# Nanobody variants against an Exiguobacterium Nudix hydrolase domain-containing protein

The target was a Nudix hydrolase domain-containing protein from Exiguobacterium.

Target sequence: MDLTFTVNQKKLNIRAVALLIQDGHLLIHRQGEDDFWSLPGGRVQFGESGAKAIEREILEELGQSIEPPVFRFLHENFFEYADHQFHELGMFYEVVCREPLPLSTEDFYGPESEGLTYCFVPFDKLDQYTLYPGELSKMLQTNMFPTLLTNDI

Starting nanobody, numbered sequentially along the chain: EVQLVESGGGLVQPGGSLRLSCAASGRTIKYRVLAWYRQAPGKGRELVAGIDPDGNTLYADSVKGRFTISRDNAKNTLYLQMNSLRPEDTAVYYCVAVQGGGSLFFLTFAEENGYWGQGTLVTVSS

All structures and binding outcomes here were computed predictions, not measurements.

Candidate 1. In the binder's CDR3, Phe105 was changed to Tyr and Thr108 to Val. The starting design could not be placed reliably on the target, so neither old residue had known partners. This variant was predicted to bind about as tightly as the starting design, which remained the best design so far. Its placement was also uncertain, leaving no contacts to show why adding one hydroxyl group and removing another mattered so little.

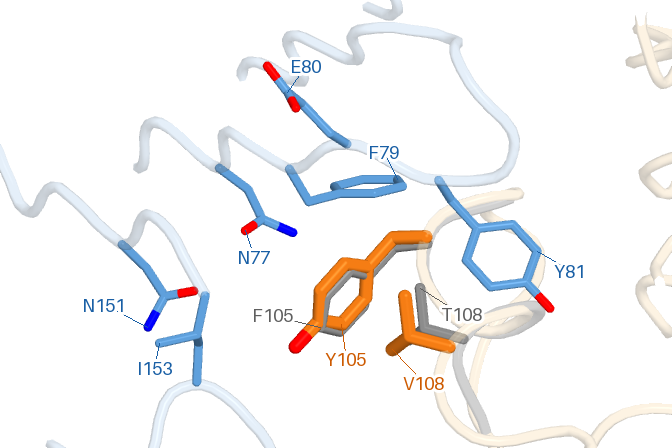
Phe105 to Tyr and Thr108 to Val near target Phe79, Glu80 and Tyr81, with old side chains in gray, new ones in orange and target residues in blue. The close-ups each come from a single predicted structure, whose polar contacts are dashed; the text goes by what most predictions agree on, which may be fewer bonds.

Candidate 2. The binder received Thr57 to Glu in CDR2, with Phe106 to Tyr and Leu107 to Trp in CDR3, again with no dependable contacts for the old residues. By prediction, these replacements were likely a setback, and they were dropped. The variant had no trustworthy binding mode either, so the effects of the added charge and the bulkier side chains could not be traced.

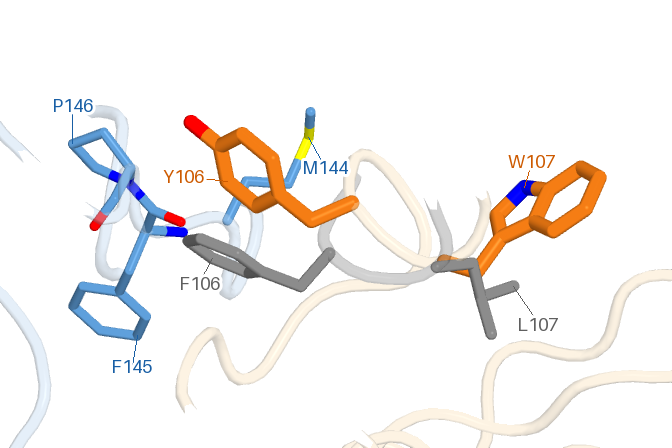
Phe106 to Tyr and Leu107 to Trp near target Met144, Phe145 and Pro146, with the old binder laid onto the new pose.

Candidate 3. The single replacement was Leu104 to Trp in the binder's CDR3, where the leucine had no assignable partners. In the model, it probably left the binder holding the target far more tightly, and this became the best design so far. The nanobody now took up a well-defined position, with Trp104 resting against target Lys11, Phe79 and Phe86. Two aromatic rings and the hydrocarbon stem of a lysine offer a broad nonpolar surface, which an indole presumably covered better than the smaller leucine.

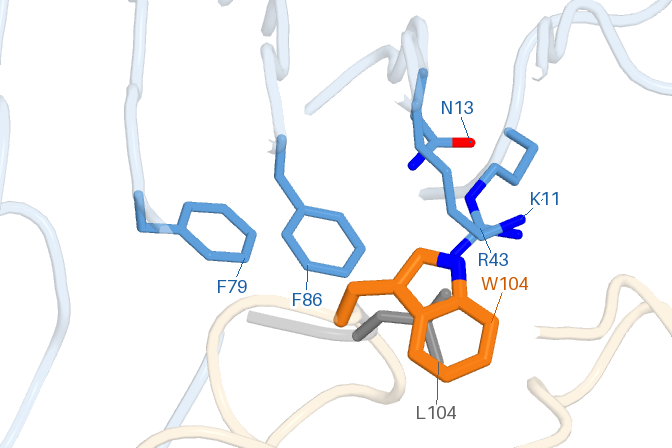
Leu104 to Trp among target Lys11, Asn13, Arg43, Phe79 and Phe86.

Candidate 4. The binder's CDR1 received Tyr31 to Glu and Arg32 to Leu. Tyr31 had hydrogen-bonded through its backbone to target Gln31, and had both leaned on and hydrogen-bonded to target Glu114. Arg32 had lain against target Gln31 and formed a salt bridge with target Asp34. Binding was expected to be far weaker than for the best design so far, and the pair was dropped. The variant had no reliable placement. A plausible reason was that adding a negative charge and removing a positive one both suited this acidic surface poorly.

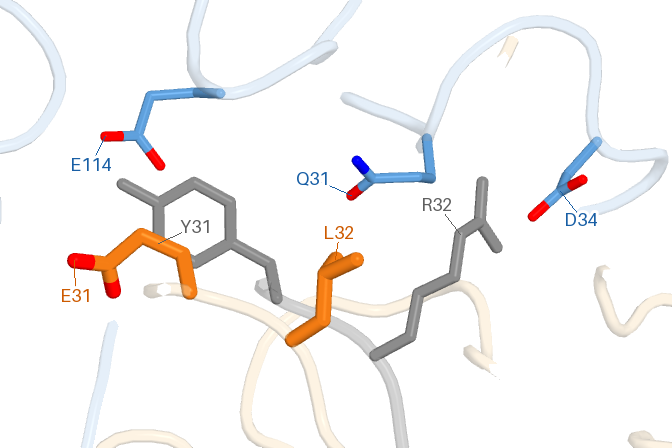
Tyr31 to Glu and Arg32 to Leu beside target Gln31, Asp34 and Glu114.

Candidate 5. Binder Tyr31 to Leu in CDR1 was combined with Gly101 to Ala and Phe106 to Asn in CDR3. Tyr31 had engaged target Gln31 and Glu114, Gly101 had grazed target Arg15 and Ser38, and Phe106 had packed against target Phe36. Our calculations indicated that the combination strongly disfavored complex formation, so it was not kept. No convincing complex emerged. Loss of the tyrosine's hydrogen bond, crowding at the glycine or loss of aromatic packing could each have contributed.

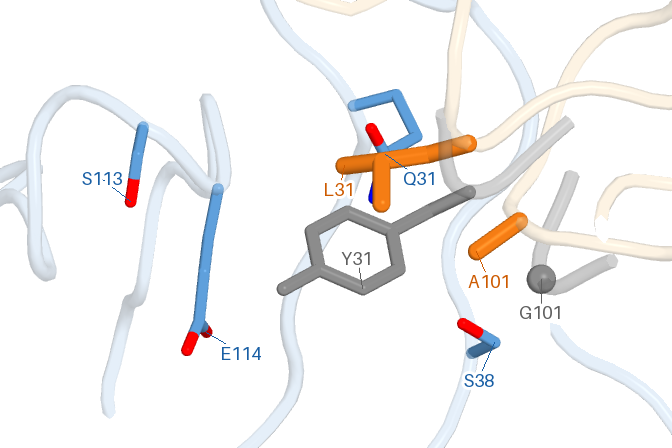
Tyr31 to Leu and Gly101 to Ala with target Gln31, Ser38, Ser113 and Glu114.

Candidate 6. The replacement was Leu58 to Lys in the binder's CDR2, where the leucine had nestled against target Lys11, His84 and Phe86. This variant was predicted to bind far less tightly than the best design so far and was set aside. Its position on the target became uncertain. The lysine probably brought an unwelcome positive charge near target Lys11 and spoiled the nonpolar patch shared with binder Trp104.

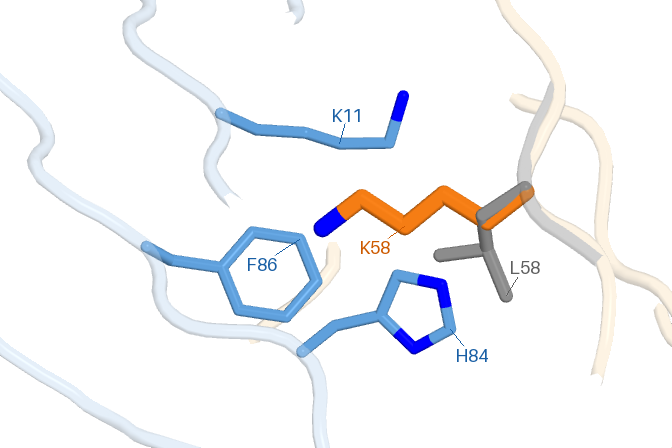
Leu58 to Lys beside target Lys11, His84 and Phe86, with the variant laid onto the earlier design's pose.

Candidate 7. The binder received Asp54 to Tyr and Asn56 to Asp in CDR2, and Gln99 to Arg in CDR3. Asp54 had formed a salt bridge with target Arg43 but sat close to the like charge of target Asp2. Asn56 had brushed target Thr4 and Arg43, while Gln99 had packed against target Asp34 and Asp35 and hydrogen-bonded to the latter. The set was likely an improvement in predicted binding, and all three replacements were carried forward. Tyr54 lay against target Asp2 and Arg43, and Asp56 formed a salt bridge with target Lys11. Elsewhere, binder Thr108 reached target Phe79 and binder Glu111 hydrogen-bonded to target Tyr81. Arg99 retained only the contact with target Asp34, so better charge matching in CDR2 may have outweighed a loss in CDR3, though the replacements were not tested separately.

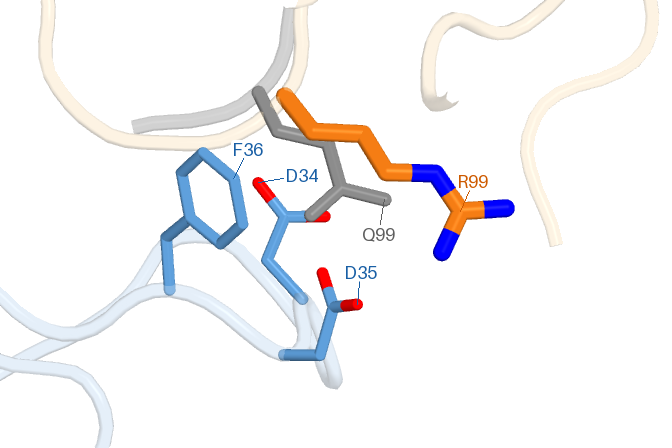
Gln99 to Arg beside target Asp34, Asp35 and Phe36.

Candidate 8. Binder Arg27 to Lys in CDR1 was paired with Thr108 to Asn in CDR3. Arg27 had rested on target Gly32, and Thr108 on target Phe79 and Tyr81. The modelled binder was probably left holding the target less tightly, and the pair was dropped. Lys27 found no consistent partner, and Asn108 only skimmed target Phe79, Glu80 and Tyr81. Hydrogen bonds from binder Glu111 to target Tyr81 and from binder Asn113 to target Asp35 also disappeared. Threonine's methyl group may have suited the aromatic rings better than an amide, but either replacement could have been responsible.

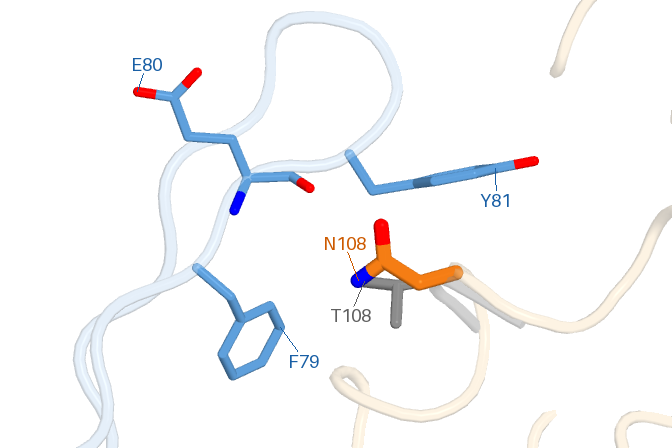
Thr108 to Asn beside target Phe79, Glu80 and Tyr81.

Candidate 9. The binder received Tyr31 to Arg in CDR1 and Trp104 to Leu in CDR3. Tyr31 had bonded to target Gln31 and Glu114, and Trp104 had covered target Lys11, Phe79 and Phe86. Expected binding was far weaker than for the best design so far, which stayed in place. Arg31 kept the backbone bond, touched target Leu116 and formed salt bridges with target Glu61 and Glu114. However, neither Leu104 nor binder Thr108 packed against target Phe79, and binder Tyr59 lost a backbone bond to target His84. Given candidate 3, removal of the tryptophan was the likelier cause.

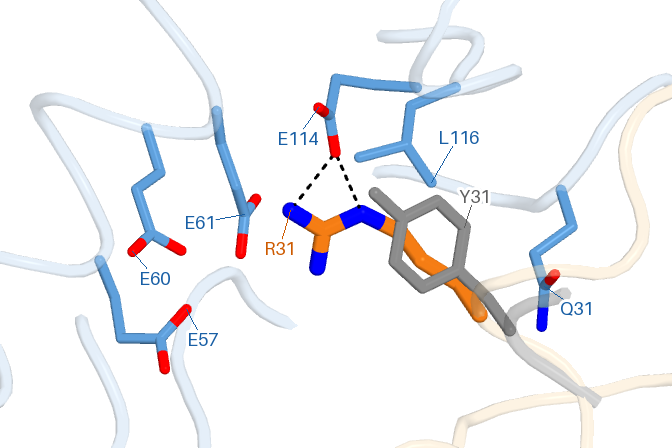
Tyr31 to Arg among target Gln31, Glu57, Glu60, Glu61, Glu114 and Leu116.

Candidate 10. Binder Tyr54 to Ala in CDR2 came with Phe106 to Tyr and Phe109 to Leu in CDR3. Tyr54 had lain against target Asp2 and Arg43, both phenylalanines had met target Phe36, and Phe106 had also reached target Tyr132. Our calculations indicated that the set disfavored complex formation, and it was not kept. Tyr106 and Leu109 both packed against those two target rings, whereas Ala54 hardly reached its neighbors. Hydrogen bonds from binder Ser103 to target Glu88 and from binder Asn113 to target Asp35 were lost. Reduced packing at position 54 was a plausible cause, although subtler CDR3 effects could not be excluded.

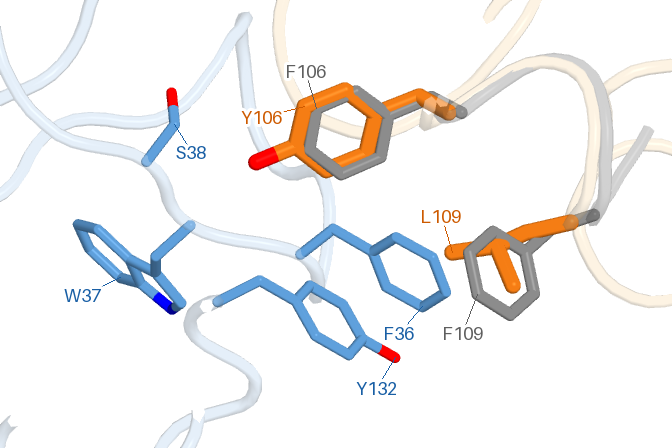
Phe106 to Tyr and Phe109 to Leu with target Phe36, Trp37, Ser38 and Tyr132.

Candidate 11. The only replacement was Tyr31 to Asn in the binder's CDR1, where the tyrosine had bonded to target Gln31 and Glu114 and leaned on the latter. This variant was predicted to bind about as tightly as the best design so far, so the tyrosine stayed. Asn31 preserved the backbone bond to target Gln31 and hydrogen-bonded to both the backbone and side chain of target Glu114. The ring therefore seemed dispensable when another hydrogen-bond donor took its place.

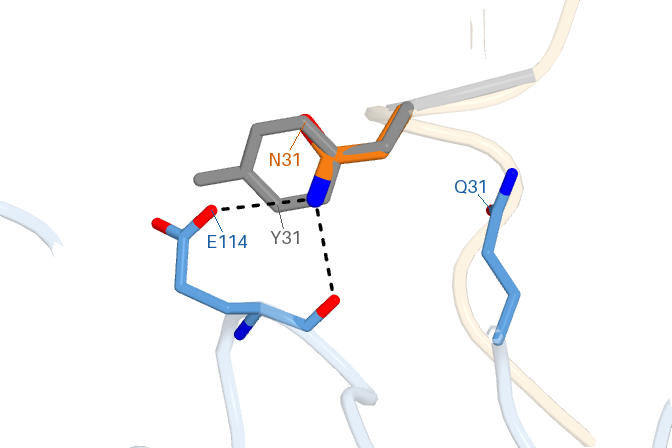
Tyr31 to Asn beside target Gln31 and Glu114.

Candidate 12. The binder received Tyr31 to Arg in CDR1 and Arg99 to Gln in CDR3. Tyr31 had engaged target Gln31 and Glu114, and Arg99 had touched target Asp34. The predictions made this a likely improvement, and it became the best design so far. Arg31 kept the backbone bond, formed salt bridges with target Glu61 and Glu114, and lay against target Leu116. The restored Gln99 packed along target Asp34, Asp35 and Phe36, hydrogen-bonding to the backbone and side chain of Asp35. Binder Lys30 also gained a bond to the backbone of target Ser113. Both replacements plausibly helped, one by matching an acidic cluster and the other by supplying an amide that can both donate and accept hydrogen bonds.

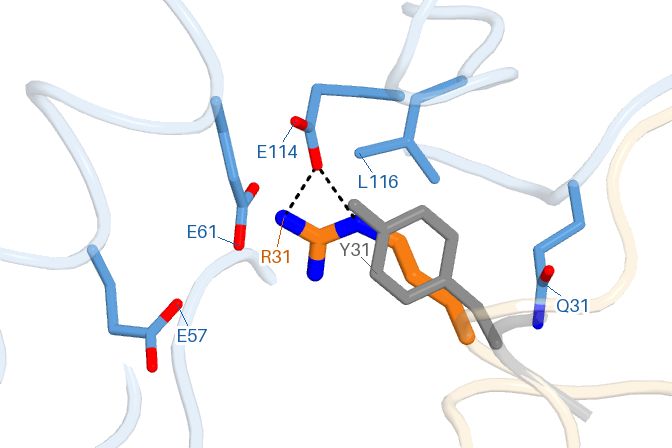
Tyr31 to Arg with target Gln31, Glu57, Glu61, Glu114 and Leu116.

Candidate 13. Binder Arg32 to Glu in CDR1 was combined with Gln99 to Ala and Gly101 to Asn in CDR3. Arg32 had touched target Gln31 and paired with target Asp34, Gln99 had engaged target Asp34 through Phe36, and Gly101 had grazed target Ser38. As modelled, the set probably left binding far weaker, and it was dropped. Glu32 still touched target Gln31 but made no salt bridge, and Ala99 scarcely reached target Asp34. New hydrogen bonds from Asn101 to target Arg15 apparently could not offset the poorer match to the acidic loop.

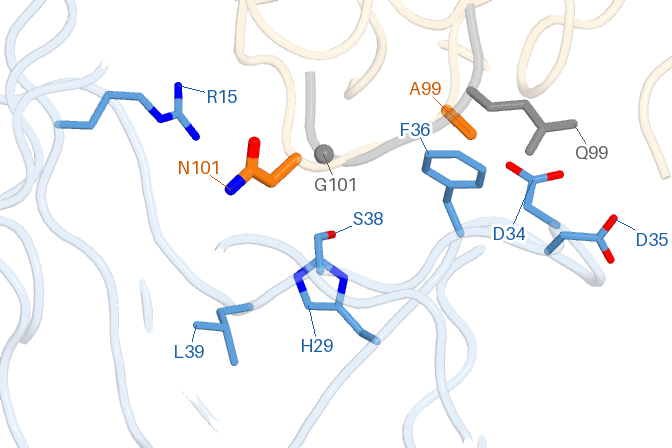
Gln99 to Ala and Gly101 to Asn with target Arg15, Asp34, Asp35, Phe36 and Ser38.

Candidate 14. The binder received Arg31 to Tyr in CDR1, Tyr59 to Phe in CDR2 and Phe105 to Ser in CDR3. Arg31 had paired with target Glu61 and Glu114, Tyr59 had lightly touched target Gln9 and His84, and Phe105 had packed against target Phe79 and Tyr132. Binding was expected to be weaker than for the best design so far, which was retained. Tyr31 hydrogen-bonded to target Glu114 without the salt bridges, Phe59 kept the same faint contacts, and Ser105 met only target Phe79. Lost charge pairing, reduced aromatic packing or both probably explained the decline.

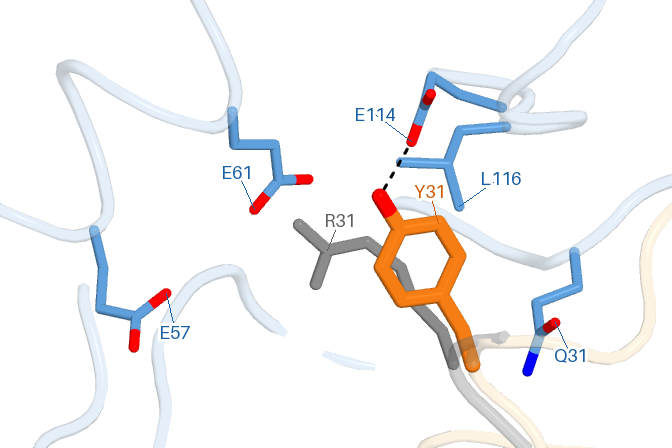
Arg31 to Tyr with target Gln31, Glu57, Glu61, Glu114 and Leu116.

Candidate 15. The binder's CDR3 received Gly102 to Arg, Thr108 to Ser and Tyr115 to Leu. Gly102 had brushed target Gln31, Thr108 had rested on target Phe79 and Tyr81, and Tyr115 had hydrogen-bonded to target Asp34. Our calculations indicated that these replacements disfavored complex formation, and they were set aside. Arg102 formed a salt bridge with target Glu57 and bonded to the backbone of target Gly41. Ser108 and Leu115 made only glancing contacts, however, and binder Gln99 lost packing and a hydrogen bond with target Asp35. Together these losses seemed to outweigh the new salt bridge.

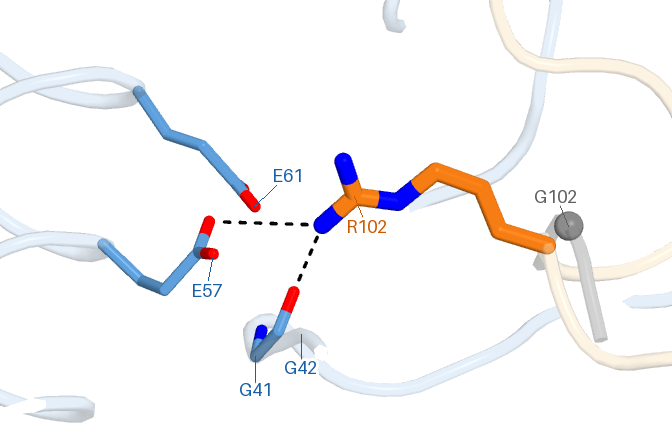
Gly102 to Arg near target Gly41, Gly42, Glu57 and Glu61.

Candidate 16. Binder Tyr54 to Asp in CDR2 came with Gln99 to Arg and Asn113 to Phe in CDR3. Tyr54 had lain against target Asp2 and Arg43 and bonded to the latter's backbone. Gln99 and Asn113 had each hydrogen-bonded to target Asp35 and touched target Phe36. This variant was predicted to bind far less tightly than the best design so far and was dropped. Asp54 paired with target Arg43 but sat near target Asp2, Arg99 paired with target Asp35, and Phe113 had no lasting contact. Charge repulsion and lost hydrogen bonds probably cost more than the salt bridges returned.

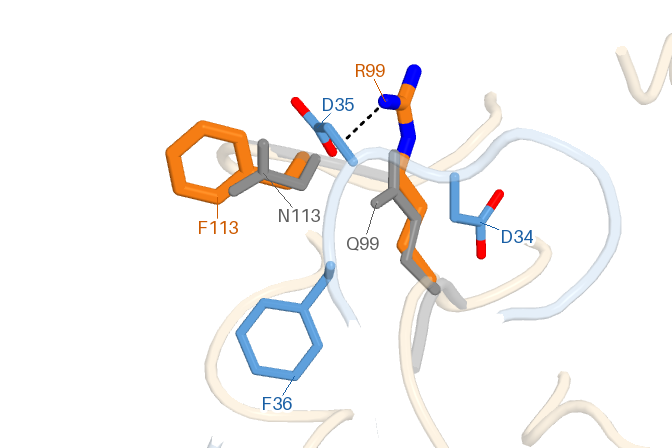
Gln99 to Arg and Asn113 to Phe beside target Asp34, Asp35 and Phe36.

The best design overall was candidate 12, which had a confidently modelled interface and was predicted to bind far better than the start. It carried Tyr31 to Arg, Asp54 to Tyr, Asn56 to Asp and Leu104 to Trp, with position 99 back at its original glutamine.

Final sequence: EVQLVESGGGLVQPGGSLRLSCAASGRTIKRRVLAWYRQAPGKGRELVAGIDPYGDTLYADSVKGRFTISRDNAKNTLYLQMNSLRPEDTAVYYCVAVQGGGSWFFLTFAEENGYWGQGTLVTVSS

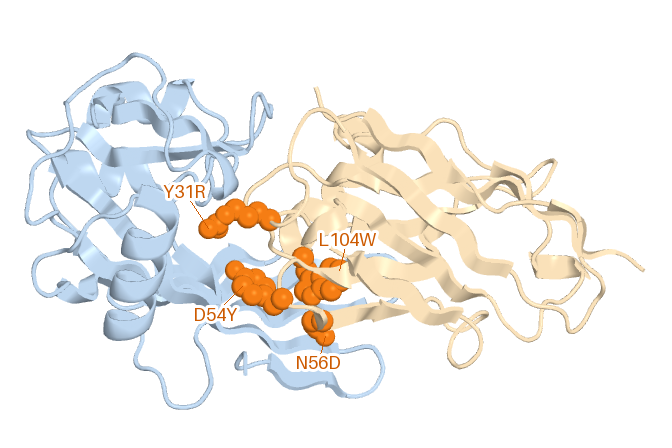
The whole final complex, with the target in pale blue, the binder in pale orange and the side chains that differ from the start as orange spheres.

The predictions most clearly favored nonpolar cover for the target's strand surface around Lys11, Phe79 and Phe86. Single replacements supported a large aromatic side chain at binder position 104 and leucine over lysine at 58. Binder Phe105, Phe106, Thr108 and Phe109 extended this packing across target Phe79, Tyr81, Phe36 and Tyr132.

Evidence for the polar contacts came mostly from combined replacements. It favored positive CDR1 residues, with binder Arg31 facing target Glu61 and Glu114 and binder Arg32 facing target Asp34. At target Asp35 it favored the neutral amides of binder Gln99 and Asn113. In CDR2, it favored an uncharged Tyr54 against the mixed charges of target Asp2 and Arg43, and an acidic Asp56 opposite target Lys11.

The predictions went against designs that shrank binder Trp104, put a positive charge at 58, made 31 or 32 acidic, or swapped CDR3 packing residues for small polar ones. Added salt bridges did not rescue candidates that also gave up the central packing.